# An antibody Fv against nucleoid-associated protein KKB10_03120

The starting design was an antibody Fv modelled against the bacterial nucleoid-associated protein KKB10_03120, with VH lying across the target's strands and VL against a helix. All structures and binding effects here are predictions, not experimental findings.

Target: MSMFNKLKEVKDMRDQAKQLQNQLSQESVMTSSEGGKINLVMDGNQTVVSLDINPELLTPDKKEELEKGLRNVFNEAVKKIQRVIAQKMQAGNFKMPNLG

Starting design: VH: EVQLQESGPSLVKPSQTLSLTCSVTGDSITSGLLSWIRKFPGNKLEYMGYIFKDGVTRYHPSLKSRISITRDTSKNQHYLQLSSVTTEDTATYYCANNHLKYWGEGTLVTVSA VL: DIVLTQSPATLSVTPGDSVSLSCRASQSVYKALHWYQQKSHESPRLLIKYVSTLESGIPSRFSGSGSGTDFTLSINSVETEDFGMYFCQQDEVIPYTFGGGTKLEIK

Here is the predicted structure of the unmutated complex.
């Protein structure tokens, strides 16, 4: 295999990875915790695209509530986005890149 | 207590853009998330989309080409624009906050020639 | 889109009766299923979040159950103030969707 063919294969794989990332970024979920005081939006690449914390939780006496709420909202978002991705793959709604 | 109020014209002509304002008042805006929902004649509810406090939006796919949700955080106002309306867009429009716990009173918008 | 099918469409009862309202999802929404009440000329009111968690200020005669695709709202001993529309709503998958509603009316 020539050096030019190897470079083309690497470029093609990188382009396909970017295409998948772009598809995944169009999927999103929202979760909340602490009665709506903490809200998070996560995309299909598991990137947190938005986070909102009610300022009443930004005091020292609310530290444990904030920490618990953040763990809950993040972990729930990961589970939820994984379910959404799995459901779309099962339904054939993703353009899978050519891995072949 | 959080209070939301929709405002805007009650009559819009076909092919025009429907524009509504949601004003939010109260001691706590717990999420900075605002949703727009509409109720059609016949009691059908449709979730139109939301805007998060940093400007991130998500729209119903059937509306994606016609809808825009924006906000002005200094005025504590959120805006809905729906372009190219038809009589099928006649509905009562609501804004809602905090995972649909706090709702505005709703405003009826009629699309008619 | 996830379709939420509510049944019955109309339920006629006498105050004091106990009732159950059904919501069926076209695919699993896990526990991301919520119940709203809407009376004439009022905005929707959140009753139950995440299948079974009663919202603050809602009477204990309301309860919810189910998971996955089949969900139930129960009202023990309906009171005159309970008549109106009831909607289920899912927020598992965008677009979020509402059921078609069940009208609870006096017999």

Numbering is sequential along each chain. VH F52 lay on target N39, V41 and S50 through D52, while VH L33 and H99 covered target M30. On the helix, VL Y30, D91 and E92 engaged target K80 and R83, and VL Q27 reached target Q87. Each new design was made from the working design, the best so far, and compared with it.

## VH H99N

H99, in CDR-H3, packed against target M30 and S32 and hydrogen-bonded to S32 and N39. With asparagine there, the design scored level with the start and was not kept. Both hydrogen bonds and the M30 contact survived, so a small amide apparently could do the ring's polar job.

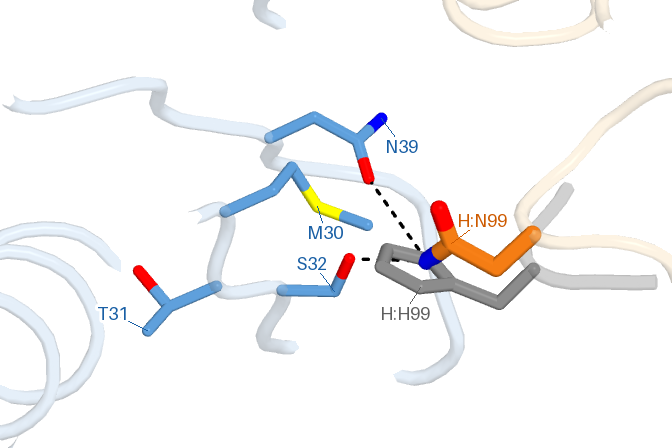
VH H99N beside target M30, S32 and N39, with the old side chain gray, the new one orange and the target blue. Each close-up shows one of several predicted models, with close polar atoms joined by dashes; the discussion ignores those that don't recur across predictions.

## VH Y50K/R58A

In CDR-H2, Y50 grazed target S28, M30 and V41, and R58 lay against S28 and hydrogen-bonded to it. The pair scored below the start. No reliable binding mode emerged, so either the lost arginine contact or a new charge near hydrophobic residues could have been responsible.

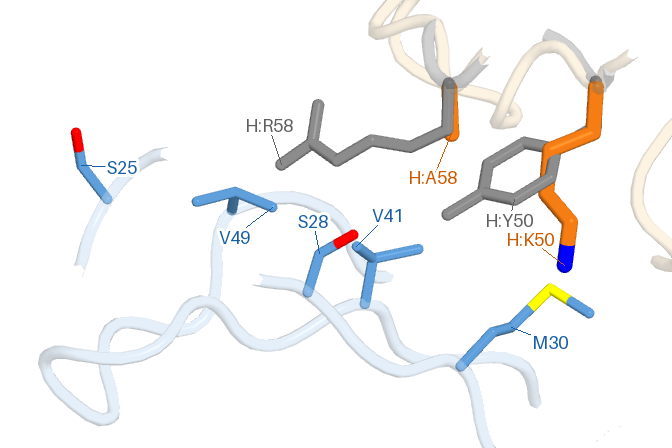
VH Y50K/R58A laid onto the earlier pose, near target S28, M30 and V41.

## VL E92K/Y96G

In CDR-L3, E92 rested on target K80 and formed a salt bridge with R83, while Y96 only brushed M30. The predicted effect was negative, and the complex could not be placed with confidence. Lysine would face two positive residues and glycine would remove a whole ring, but this design could not separate the two costs.

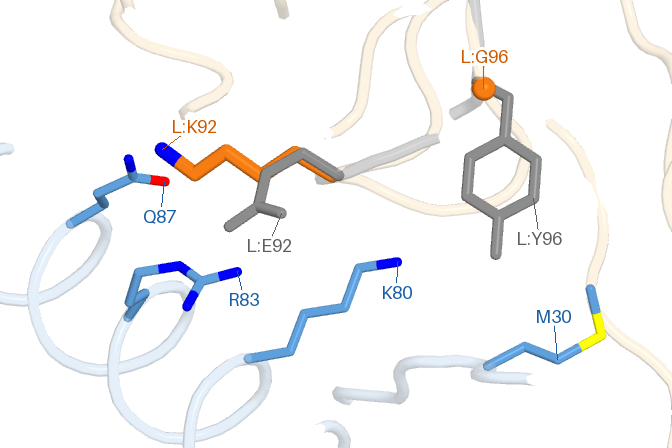
VL E92K/Y96G laid onto the earlier pose, with target M30, K80 and R83.

## VH L33V

L33, in CDR-H1, packed against target M30. The valine version scored far above the start and became the working design. V33 touched both M30 and N39, and VH F52 now reached M30 too. The shorter side chain probably let the surrounding residues settle more closely around the methionine.

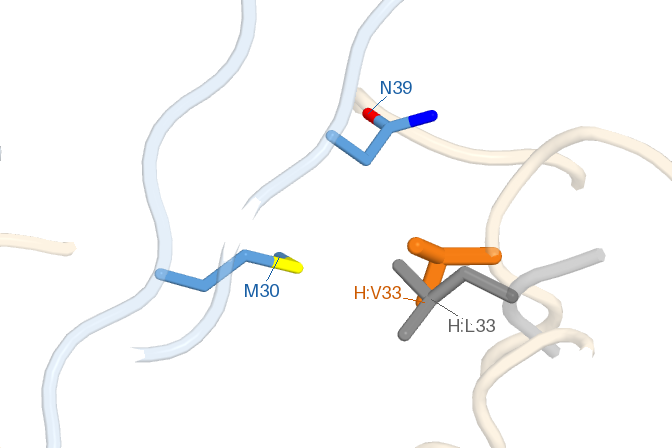
VH L33V with target M30 and N39.

## VH H99N alongside V33

In the new working design, H99 packed against target S32 and hydrogen-bonded to it. This time asparagine scored below histidine and was dropped. It kept the hydrogen bond but lost the packing. That loss had been harmless alongside L33, so the ring's value seemed to depend on its surroundings.

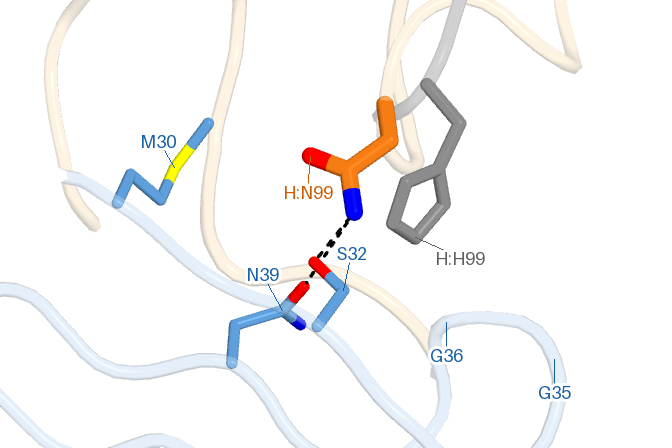
VH H99N near target M30, S32 and N39.

## VH N98L/VL E92N

VH N98, in CDR-H3, lay at the edge of contact with target G36, and VL E92 held target K80 and R83. Together the mutations had a strongly negative predicted effect, leaving no dependable pose. Losing the salt bridge was a plausible cause, though leucine might also have disturbed CDR-H3.

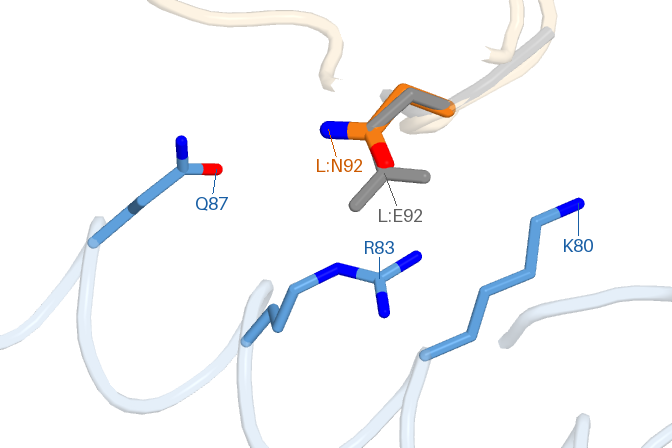
VL E92N with target K80, R83 and Q87.

## VH V33L/VL Q27E

VH V33 touched target M30 and N39, and VL Q27, in CDR-L1, hydrogen-bonded to target Q87. This design scored far below the working design. The restored leucine contacted M30 alone, and the glutamate scarcely reached Q87. Undoing the earlier valine gain could account for the drop, leaving the share of Q27E unknown.

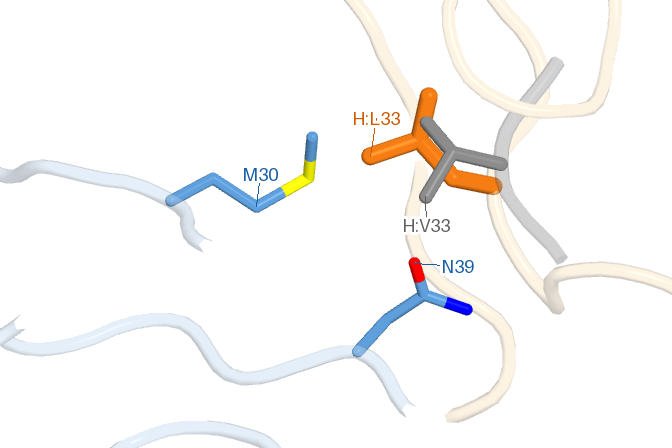
VH V33L with target M30 and N39.

## VL E92K

Here the glutamate that met target K80 and R83 was replaced on its own. The predicted effect was strongly negative, and the binding mode became uncertain. Lysine presumably turned attraction into repulsion. All three designs that had removed this acid had lost ground, consistent with a basic patch that needs a negative partner.

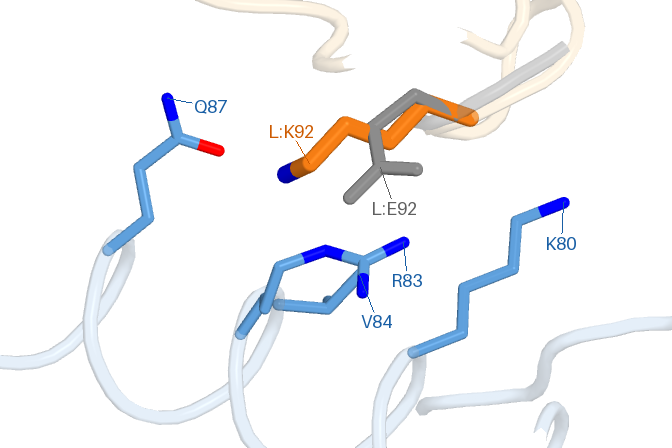
VL E92K laid onto the earlier pose, facing target K80 and R83.

## VH N98Y

N98 made only a glancing contact with target G36. Tyrosine in its place scored below the working design, even though it packed on target M30 and hydrogen-bonded to that residue's backbone. These contacts did not explain the result; perhaps a larger side chain fitted poorly in this short loop.

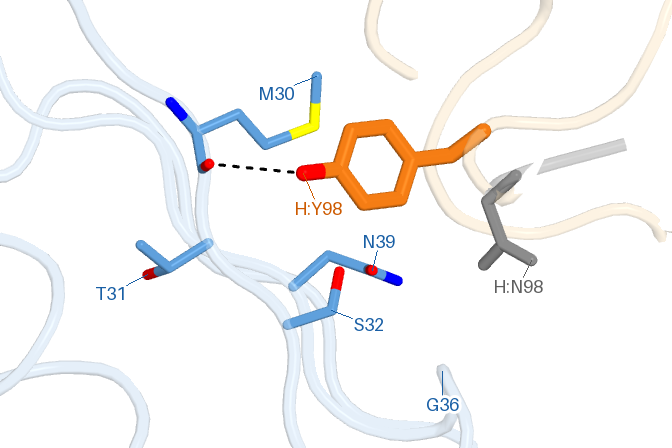
VH N98Y near target M30, S32 and G36.

## VL S28W

VL S28, in CDR-L1, was just within reach of target Q87. The predicted effect of tryptophan was neutral, and it was not carried forward. The backbone of W28 hydrogen-bonded to Q87 while VL Q27 lost its own bond there. This looked like an even trade, with the large ring adding little.

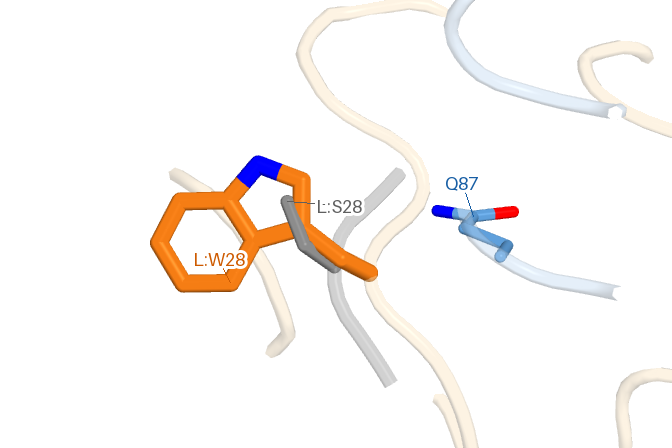
VL S28W beside target Q87.

## VH R58P

R58 hydrogen-bonded to target S28. With proline, the design scored below the working design. P58 made no lasting target contact, although VH V56 gained packing on target V41. Proline cannot donate a hydrogen bond and restricts the backbone, and either property may have mattered.

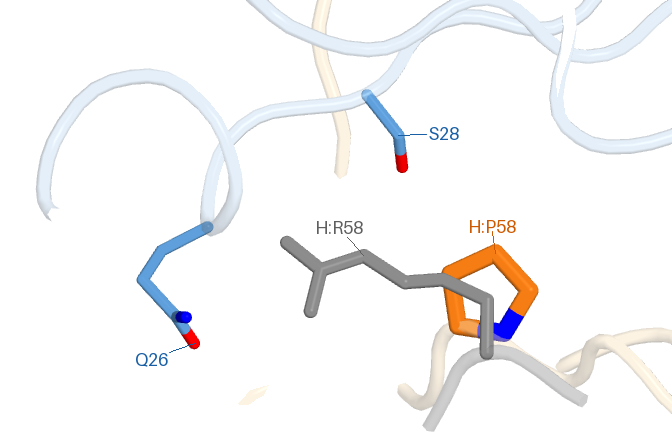
VH R58P near target Q26 and S28.

## VH S31D

S31, in CDR-H1, made marginal contact with target D52. Aspartate scored about level with serine, so the working design stood. D31 had no persistent contact with the target, which suggested that it stayed too far from D52 for the like charges to matter.

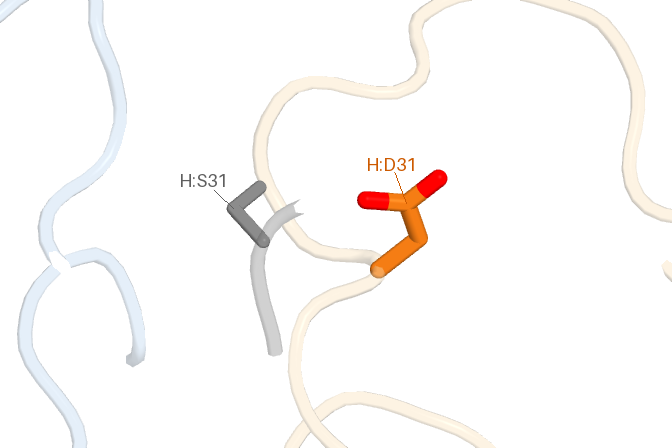
VH S31D, with the old binder laid onto the new pose and no target residue close enough to draw.

## VL Y96E

Y96 lightly touched target M30. Changing it to glutamate had a strongly negative predicted effect. E96 was just as marginal a contact, and VL I94 even gained packing on target S28 and V29, so the contacts offered no explanation. This position usually lies where VH meets VL, and the ring may have supported the binding loops, a role neither glutamate nor glycine would fill.

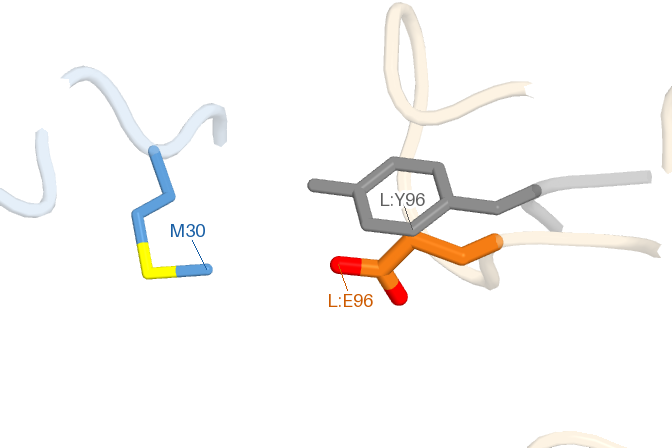
VL Y96E with target M30.

## VH D54P

D54, in CDR-H2, hydrogen-bonded to target S50. The proline design scored below the working design. P54 did not hold on to the target, and two other contacts disappeared: VH F52 with M30 and VL Q27 with Q87. Beyond removing a hydrogen bond, proline may have reshaped the loop and shifted the Fv.

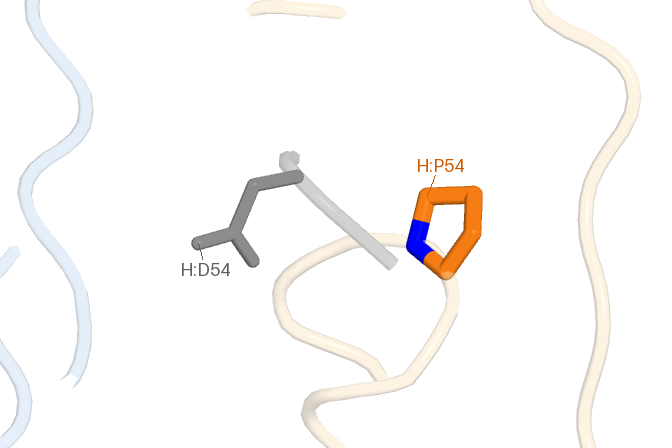
VH D54P, with the old binder laid onto the new pose and no target residue close enough to draw.

## VH D54N

The same aspartate, bonded to target S50, was next exchanged for its amide. The predicted effect was negative. VH N54 retained the S50 bond and added one to the backbone of target V49, so lost contacts were not the cause. The charge may have been useful in this particular setting.

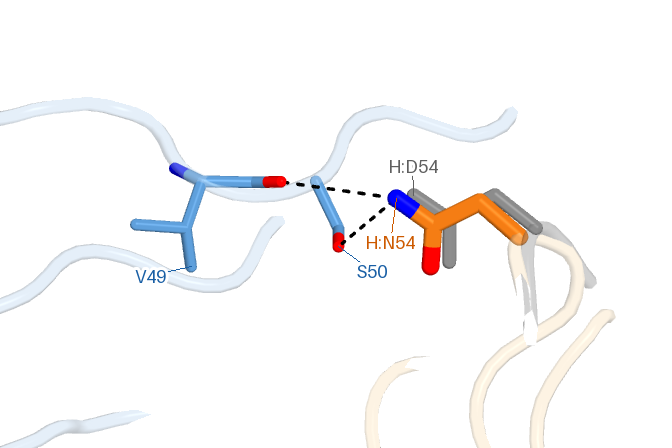
VH D54N with target V49 and S50.

## VH V56Y

V56, in CDR-H2, packed against target V49. The tyrosine design scored above the working design and replaced it. Y56 spread over target V41, V49 and S50 and hydrogen-bonded to S28. Elsewhere, VH N98 bonded to the backbone of target G35 and VL E92 packed on R83, while VL Q27 let go of Q87. The gain probably came from the ring covering exposed valines on the strands.

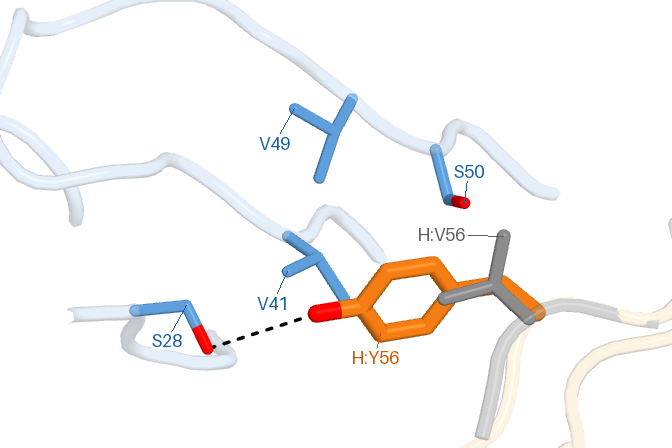
VH V56Y with target S28, V41, V49 and S50.

## VH K53R/D54N

In the working design, K53 hardly reached target D52, and D54 hydrogen-bonded to S50. The predicted effect of the pair was positive, and both were kept. R53 packed against D52 and formed a salt bridge with it, while VH N54 preserved the S50 bond. Hydrogen bonds were lost from VH G32 to target D52, and from VH Y56 and R58 to target S28 (its backbone, in the case of R58).

Arginine's reach made it a plausible source of the gain, given that D54N alone had scored below its parent. That earlier design lacked Y56, however, and K53R was never tried alone, so the credit belonged to the pair.

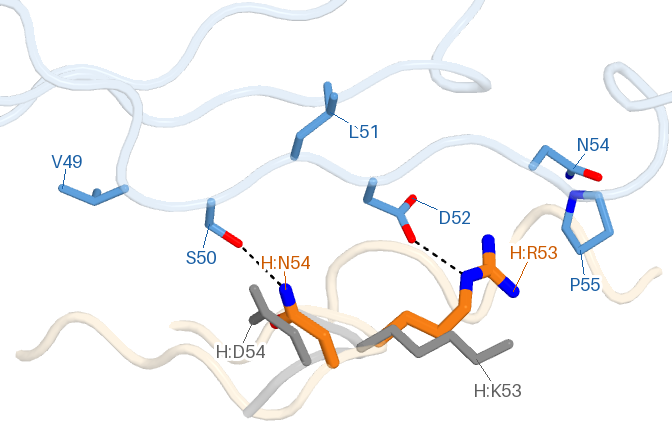
VH K53R/D54N with target V49, S50 and D52.

## The final design

The best design carried VH L33V/K53R/D54N/V56Y and an unchanged VL. It scored far above the start, and its interface was predicted with confidence.

Final design: VH: EVQLQESGPSLVKPSQTLSLTCSVTGDSITSGVLSWIRKFPGNKLEYMGYIFRNGYTRYHPSLKSRISITRDTSKNQHYLQLSSVTTEDTATYYCANNHLKYWGEGTLVTVSA VL: DIVLTQSPATLSVTPGDSVSLSCRASQSVYKALHWYQQKSHESPRLLIKYVSTLESGIPSRFSGSGSGTDFTLSINSVETEDFGMYFCQQDEVIPYTFGGGTKLEIK

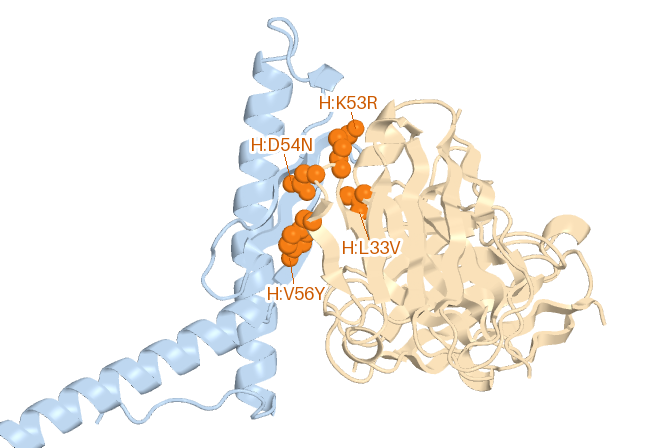
The whole final complex, with the target pale blue, the binder pale orange and the side chains that differ from the start as orange spheres.

## What this target wants

On the strands, the predictions favor close packing around target M30, N39 and V41. That means valine over leucine at VH 33 and tyrosine over valine at VH 56, alongside VH F52, which made the broadest contact but was never varied. Polar groups suit the edges: VH H99 for target S32 and N39, VH R58 for target S28, and VH R53 paired with N54 for target D52 and S50.

On the helix, the predictions favor an acid at VL 92, facing target K80 and R83, while VL 28 and VH 31 appear more tolerant. They argue against a positive charge at VL 92, proline at VH 54 or 58, a bulky residue at VH 98, and removing the ring of VL Y96, however slight its contact with the target looks.